Side-chain changes in a nanobody against an actinomycete nucleic acid-binding protein

The site on this nucleic acid-binding protein from Actinomycetes poses a mixed chemical problem. Its helices present acidic side chains, glutamines and an arginine among small hydrophobic patches, so a binder must cover nonpolar surface while accommodating the polar groups beside it. All structures and binding outcomes here are computed, not measured.

Target sequence: MADTYDFPDSLRQAQLELHQVTADLAALGRTLPWSVVPLPGWSRPDGHWYPSSRPDSPGWTEEQQQQVAALRARALELSATVSTHPFWDTVEKAKVVEARTALKHLHEHGDGHDETTADGTTSA

Starting nanobody: QVQLQESGGGLVQAGGSLRLSCAASGNISSILAMGWYRQAPGKEREFVAAIFRSGVTIYADSVKGRFTISRDNAKNTVYLQMNSLKPEDTAVYYCASFPDDYWGQGTQVTVSS

Predicted structure:
């Protein structure tokens, strides 16, 4: 799919960076306290059939807030670069959806035809 | 396990420059970001700069425009280029990795007036 379209280097690099920034944001998110502001935790009595406890949350530090903000800002910038890239004006209208989908999966392919991985849902 | 080794500290006059290095080894695939913190005598350790795998960088306000963090992925090394140094930048500088909070031993930077 990515090999079917001759994406400009600027567009390829923007999409690859967007994928990595998005992955970094997700990975950072898994390390953060469950609430942005400090909140007391809770626990429920034993015997409940579903989990219902959380520790106290210290909230996010200023550094953690800056980290999230920086990654989100870069992702937004890259998403805008990709979506508004002039390359799309060169793609036959009937094929634009296919071409955009191929770009979103660029990270699944190397610089060639070496391997293909199963697609997941994409975000941007 | 991740090991971090800093280098490049020293004595420099105000207005001068230094470049700190932090080499990472061990289970480096688990590292999301690397960064620098500093601690002056009698003060709490404070954030200086960080760089993510994606290349996104973050700086403390006190160093923006003077310090530049960069990464050499082939060497698993992060650099802190410190320009226009001030006596207030005098501290022990520590390299740290995220999310597992590994720390180096620190390197002294002393900026004389």
């Amino acid at each position: 799919m990515a090999d079917t379209y001759d994406f400009p280097d600027s567009l390829r690099q923007a999409q690859l960076e967007l994928h990595q920034v998005t992955a970094d944001l997700a990975a950072l998110g898994r390390t953060l306290p469950w609430s942005v502001v400090p909140l007391p935790g809770w626990s429920r009595p034993d015997g409940h059939w579903y989990p219902s406890s959380r520790p106290d949350s210290p909230g996010w530090t200023e550094e953690q807030q800056q980290q999230v903000a920086a990654l989100r800002a870069r992702a937004l910038e890259l998403s805008a670069t990709v979506s508004t890239h002039p390359f799309w004006d060169t793609v036959e209208k009937a094929k634009v959806v296919e071409a955009r989908t191929a770009l979103k999966h660029l990270h699944e392919h190397g610089d060639g035809h070496d391997e293909t991985t199963a697609d997941g849902t994409t975000s941007a | 396990q991740v090991q971090l080794q800093e280098s490049g500290g020293g004595l420099v006059q105000a207005g001068g420059s230094l470049r700190l290095s932090c080499a990472a080894s061990g289970n480096i695939s688990s590292i999301l970001a690397m960064g620098w913190y500093r601690q002056a005598p009698g003060k709490e350790r404070e954030f200086v700069a960080a760089i993510f795998r994606s290349g996104v960088t973050i700086y403390a306000d006190s160093v923006k425009g003077r310090f530049t963090i960069s990464r050499d992925n082939a060497k698993n090394t992060v650099y802190l280029q410190m320009n226009s140094l001030k006596p207030e930048d005098t501290a022990v500088y520590y390299c740290a990795s995220f999310p597992d909070d590994y720390w180096g031993q620190g390197t002294q930077v002393t900026v004389s007036s």

Numbering runs sequentially along each chain rather than by an antibody scheme. Every change is in the binder, and each mutant is built on and compared with the running best, initially the starting nanobody.

For the Arg53Asn mutant, predicted affinity declines sharply. Binder Arg53, in CDR2, forms a salt bridge with target Asp24, and the mutant has no reliable pose. The shorter, neutral asparagine presumably cannot replace that charge pairing.

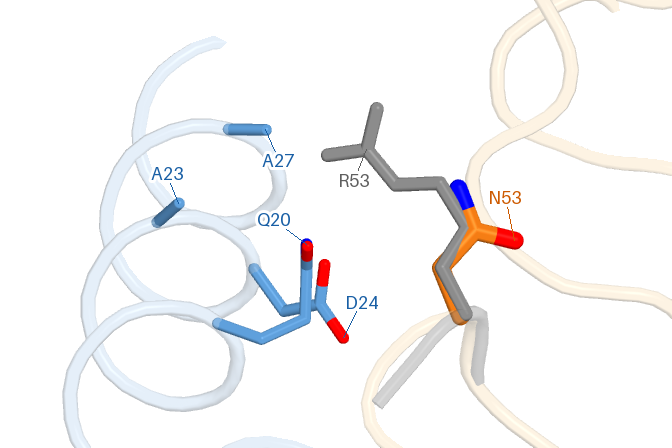
Arg53Asn overlaid on the earlier pose near target Gln20 and Asp24, with the old side chain gray, the new one orange and target residues blue. Each close-up shows one of several predicted models, with close polar atoms joined by dashes; the description keeps to bonds found in a majority of the models.

According to the model, Leu32Trp likely diminishes binding greatly. Binder Leu32, in CDR1, rests against target Asp24, Ala27 and Leu28. With tryptophan the complex cannot be placed with confidence, so the larger ring may be hard to accommodate in this background.

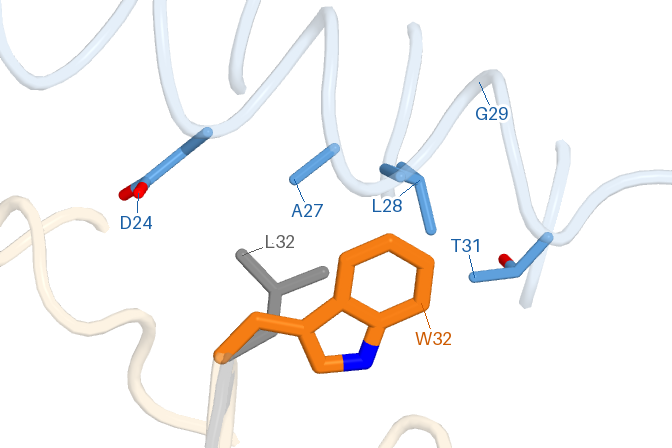
Leu32Trp overlaid on the earlier pose near target Asp24, Ala27 and Leu28.

The Ile58Glu mutant is predicted to be a much worse binder than the running best. Binder Ile58, in CDR2, lies against target Gln67, and no dependable pose emerges with glutamate. A carboxylate plausibly suits this nonpolar contact poorly, particularly on a helix that already carries acids.

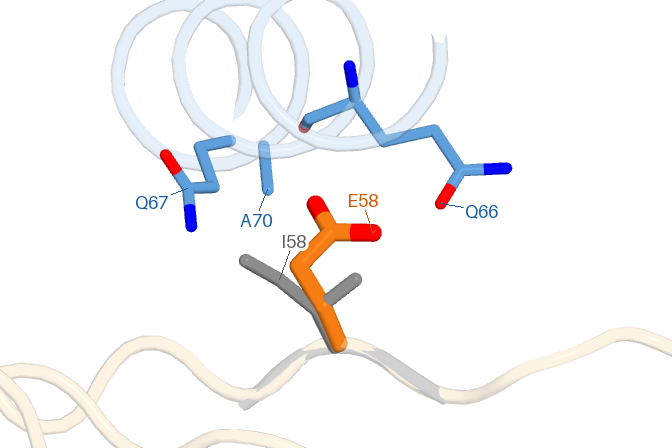
Ile58Glu overlaid on the earlier pose near target Gln66, Gln67 and Ala70.

Phe98Pro is expected to leave the binder on par with the running best. Binder Phe98, in CDR3, has no steady target contact, and proline only grazes target Glu63 and Gln67, so little seems at stake. The change is not kept.

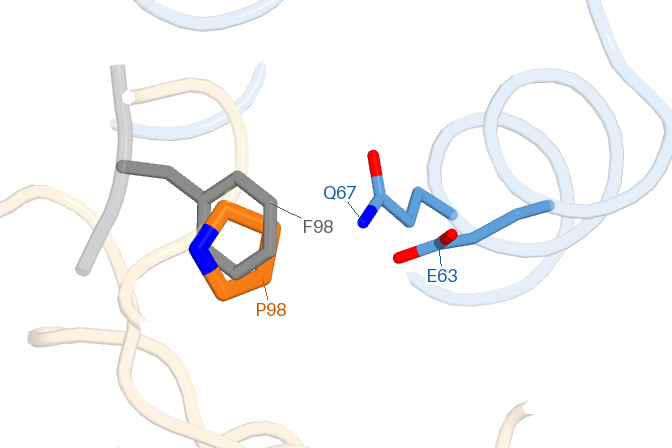
Phe98Pro with target Glu63 and Gln67.

For the Ser54His mutant, computed affinity falls steeply. Binder Ser54, in CDR2, nestles against target Gln20 and Val21 and hydrogen-bonds to Asp24 through both side chain and backbone. Histidine gives no reliable pose, perhaps because its ring cannot reproduce that close fit.

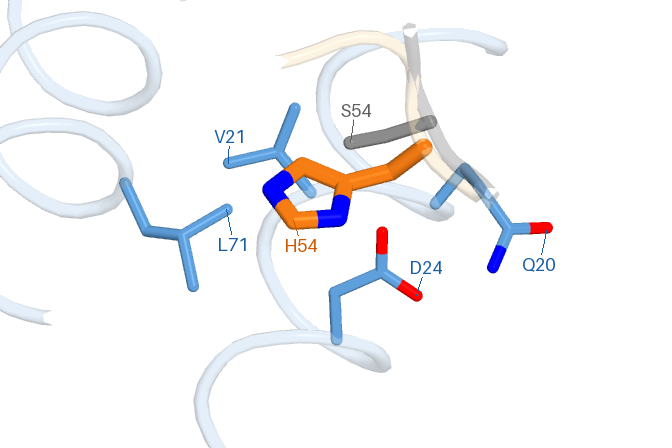
Ser54His overlaid on the earlier pose near target Gln20, Val21 and Asp24.

The model suggests that Ser54Leu greatly weakens binding. The placement of the binder is again uncertain. Leucine is bulkier than serine and has no hydroxyl to offer target Asp24, and either difference could be responsible.

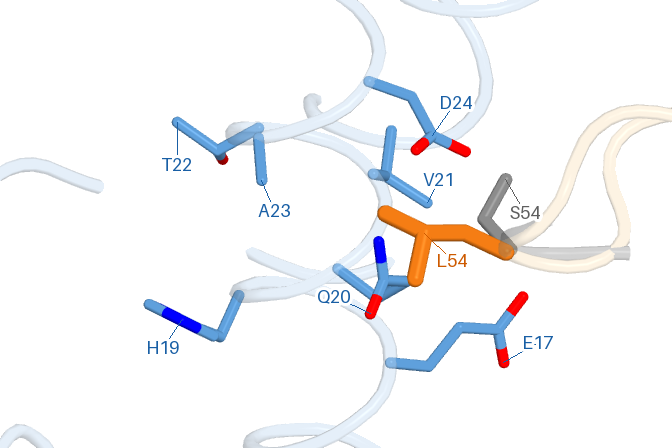
Ser54Leu overlaid on the earlier pose near target Gln20, Val21 and Asp24.

The Ala33Lys mutant is predicted to bind far better than the running best. Binder Ala33, in CDR1, makes no steady contact, whereas lysine reaches target Gln67, lying along it and forming a hydrogen bond. This new polar anchor apparently outweighs the loss of contact between binder Pro99 and target Thr31, and a positive charge may also suit the acidic surroundings. This mutant becomes the running best.

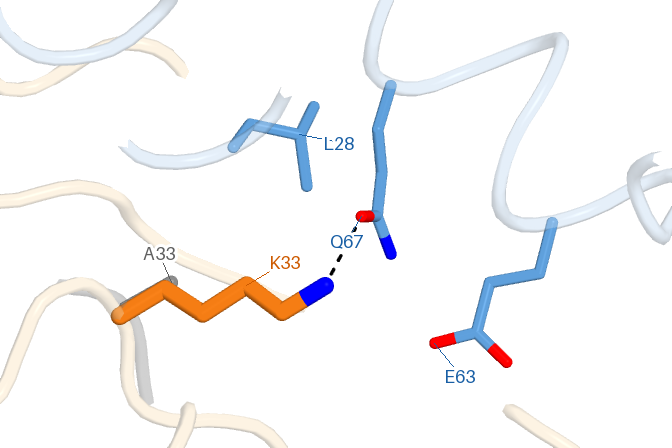
Ala33Lys with target Leu28, Glu63 and Gln67.

Ser54Phe presumably makes the binder far inferior to the running best in predicted affinity. The ring touches target Gln20 and Asp24, but serine's hydrogen bonds to Asp24 and its contact with Val21 are gone. Aromatic packing seems a poor substitute for them.

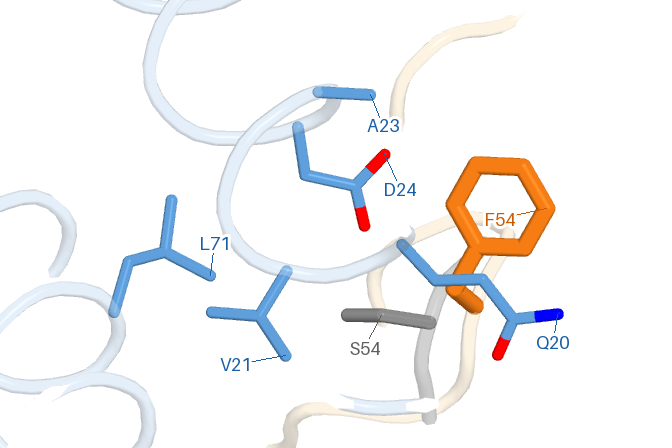
Ser54Phe with target Gln20, Val21 and Asp24.

For the Phe52Leu + Arg53Lys mutant, modelled affinity declines sharply. Binder Phe52, in CDR2, spans target Asp24, Gln67 and Leu71, while leucine reaches only Leu71. Lys53 lies against target Gln20 without arginine's salt bridge to Asp24. Binder Lys33 trades its hydrogen bond to Gln67 for a salt bridge with target Glu63, and binder Ile58 loses touch with target Ala70. The loss cannot be assigned to either change alone.

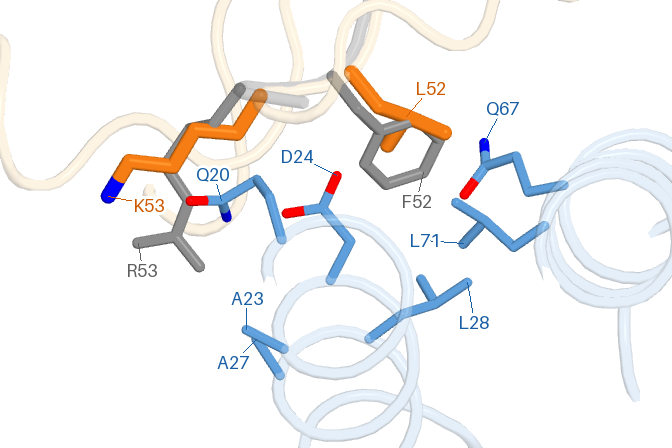
Phe52Leu + Arg53Lys with target Gln20, Asp24, Gln67 and Leu71.

By the model's account, Val56Lys likely reduces binding severely. Binder Val56, in CDR2, sits against target Ala70, Leu71 and Arg74, and lysine yields no convincing pose. A long, positive side chain probably fits badly on a nonpolar patch bordered by arginine.

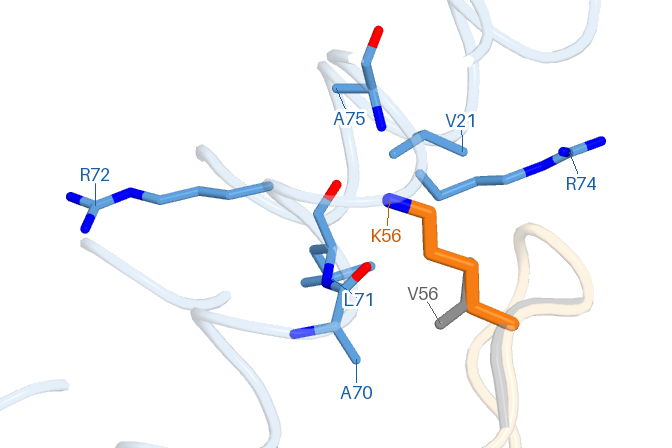
Val56Lys overlaid on the earlier pose near target Ala70, Leu71 and Arg74.

The Lys33Gly + Ser54Thr mutant is computed to be a much worse binder than the running best, and its pose is unresolved. Glycine removes the side chain that bonds to target Gln67, while threonine keeps a hydroxyl but adds a methyl group at the serine's position beside target Asp24. Their separate effects are unknown.

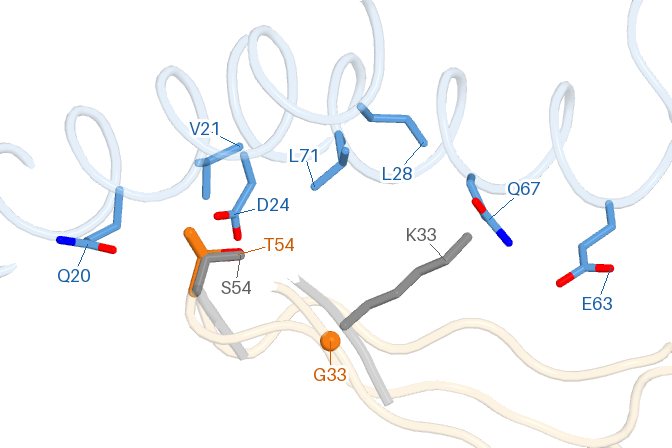
Lys33Gly + Ser54Thr overlaid on the earlier pose near target Val21, Asp24 and Gln67.

Val56Phe is expected to leave the binder well below the running best. Phenylalanine touches the same target residues as valine, Ala70, Leu71 and Arg74, and binder Pro99 regains target Thr31. These contacts do not explain the drop, although the patch may prefer a compact side chain.

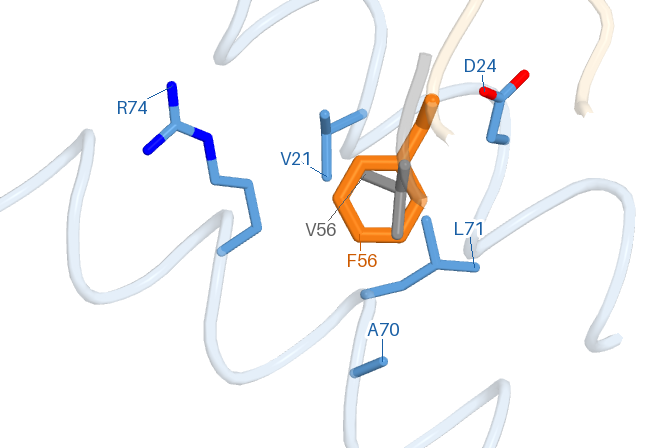
Val56Phe with target Ala70, Leu71 and Arg74.

For the Leu32Gly + Phe52Leu mutant, predicted affinity drops heavily. No trustworthy pose is found. Both changes trim hydrophobic side chains, one covering target Ala27 and Leu28 and the other spanning Asp24, Gln67 and Leu71. Lost packing is a likely cause, though the share of each is unknown.

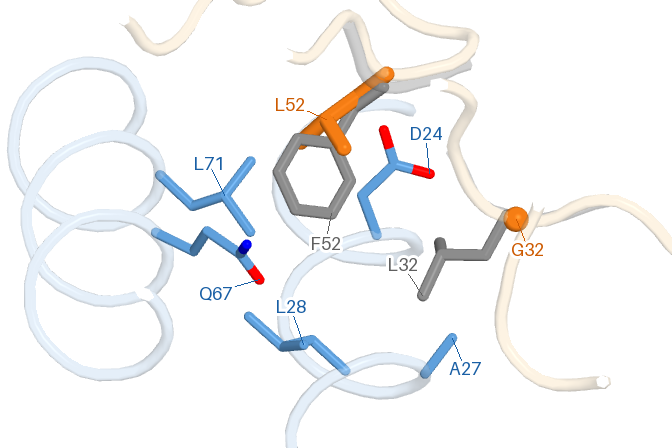
Leu32Gly + Phe52Leu overlaid on the earlier pose near target Asp24, Leu28 and Leu71.

The model indicates that Phe52Tyr likely diminishes binding. Tyrosine keeps the ring's contacts with target Asp24, Gln67 and Leu71 and adds a hydrogen bond to Gln67, so the contacts alone do not account for the decline. Burying the hydroxyl may cost more than the bond returns.

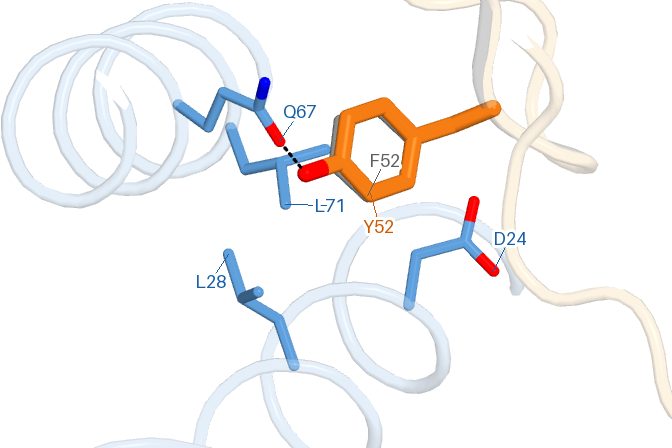
Phe52Tyr with target Asp24, Gln67 and Leu71, the old binder overlaid on the new pose.

The Leu32Trp mutant, now made with Lys33 present, is predicted to be a better binder than the running best. Tryptophan keeps target Ala27 and Leu28, leaves Asp24 and extends to Thr31. Binder Arg53 and Ile58 gain contacts with target Gln20 and Gln66, respectively, while binder Asp61 comes near the like-charged target Glu62. The same change fares very badly beside Ala33, so Lys33 may steady a pose in which the broad ring is useful. Trp32 is carried forward.

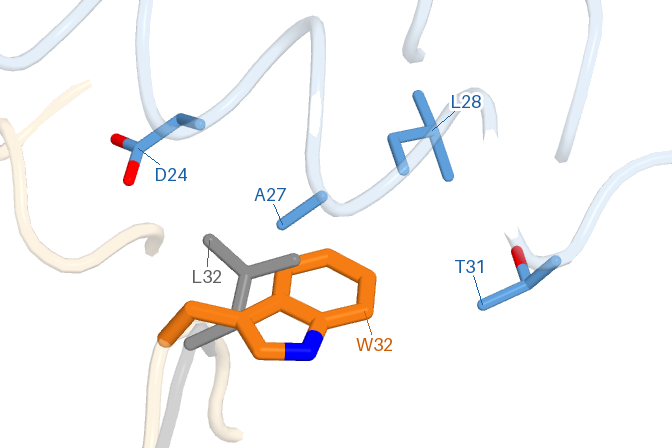
Leu32Trp with target Ala27, Leu28 and Thr31, the old binder overlaid on the new pose.

Arg53Lys + Ile58Val is expected to make the binder superior to the running best. Lys53 lies against target Gln20, as arginine does in the running best, where it no longer shows the Asp24 salt bridge. Val58 keeps isoleucine's contacts with target Gln66 and Gln67. The unchanged partners leave the gain unexplained, and neither change can be credited alone. Both are carried forward.

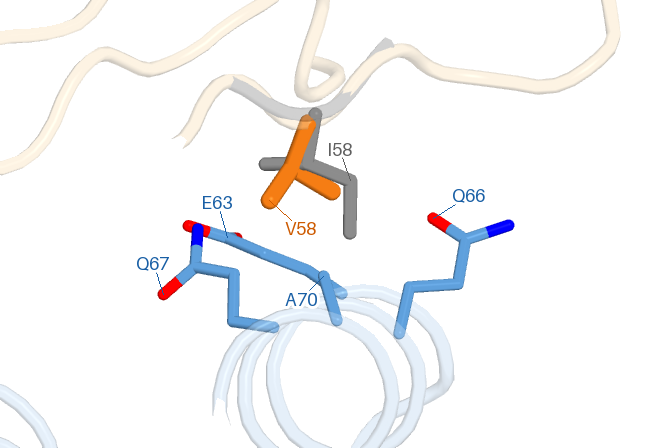
The Ile58Val change with target Gln66, Gln67 and Ala70.

For the Ser54Tyr mutant, computed affinity declines sharply. Tyrosine touches target Gln20 and Asp24 and preserves the backbone hydrogen bond, but loses the side-chain bond to Asp24 and the contact with Val21. Binder Lys53 leaves Gln20, while binder Phe52 gains target Leu28. A hydroxyl at the end of a ring apparently cannot stand in for one close to the backbone.

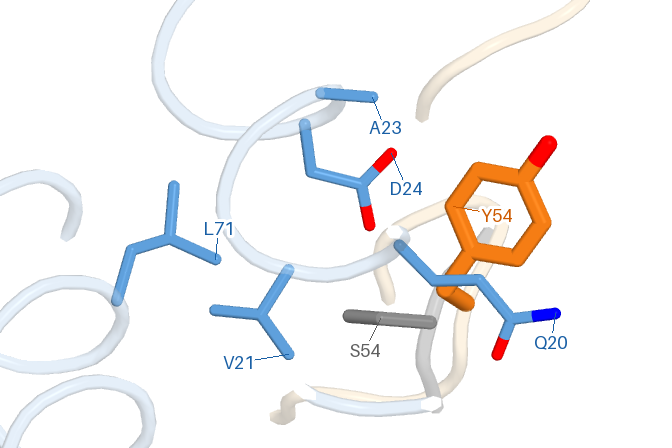
Ser54Tyr with target Gln20, Val21 and Asp24.

From what the model says, Trp32Phe likely has little effect on binding. Phenylalanine holds target Ala27 and Leu28 but not Thr31, and binder Phe52 picks up Leu28. Either ring seems to cover this patch adequately, and Trp32 stays.

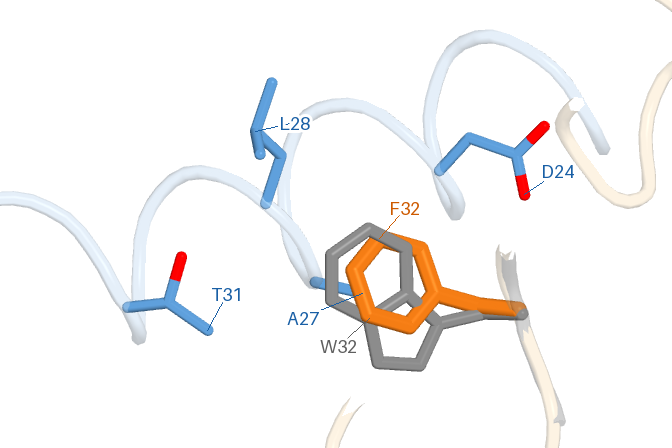
Trp32Phe with target Ala27, Leu28 and Thr31.

The Tyr59Asn mutant is predicted to be about as good a binder as the running best. Either residue at this CDR2 position only brushes target Gln66, which probably explains the indifference. Tyr59 is retained.

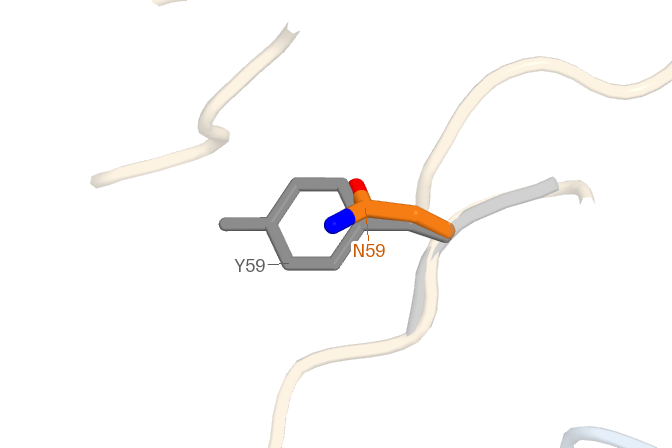
Tyr59Asn, with no target residue close enough to be drawn.

The best design overall carries Leu32Trp + Ala33Lys + Arg53Lys + Ile58Val. It has a confidently modelled interface and is predicted to bind far better than the starting nanobody.

Final nanobody: QVQLQESGGGLVQAGGSLRLSCAASGNISSIWKMGWYRQAPGKEREFVAAIFKSGVTVYADSVKGRFTISRDNAKNTVYLQMNSLKPEDTAVYYCASFPDDYWGQGTQVTVSS

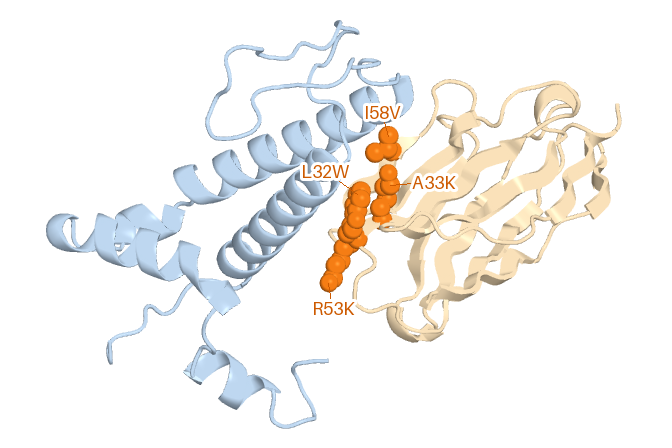
The final complex, with the target pale blue, the binder pale orange and side chains that differ from the start as orange spheres.

The predictions favor an interface carried mainly by CDR1 and CDR2. Binder position 33 is best served by lysine, hydrogen-bonded to target Gln67, and with it in place position 32 favors tryptophan or phenylalanine over target Ala27 and Leu28. Position 54 calls for serine, small and bonded to target Asp24. Position 52 favors phenylalanine across target Asp24, Gln67 and Leu71. Valine suits position 56, against target Ala70, Leu71 and Arg74, and position 58, against Gln66 and Gln67, while position 53 takes a long basic side chain. The preference for Lys53 and Val58 rests only on their joint result. Binder framework residues Tyr37 and Phe47, never varied, meet target Glu63, and the closeness of binder Asp61 to target Glu62 remains an untested possible repulsion.

The predictions argue against bulk at binder position 54, lysine or a ring at 56, glutamate at 58, asparagine at 53 and tyrosine at 52, and against trimming the hydrophobic side chains at 32 and 52 together. The changes tried at the peripheral positions 59 and 98 make little predicted difference.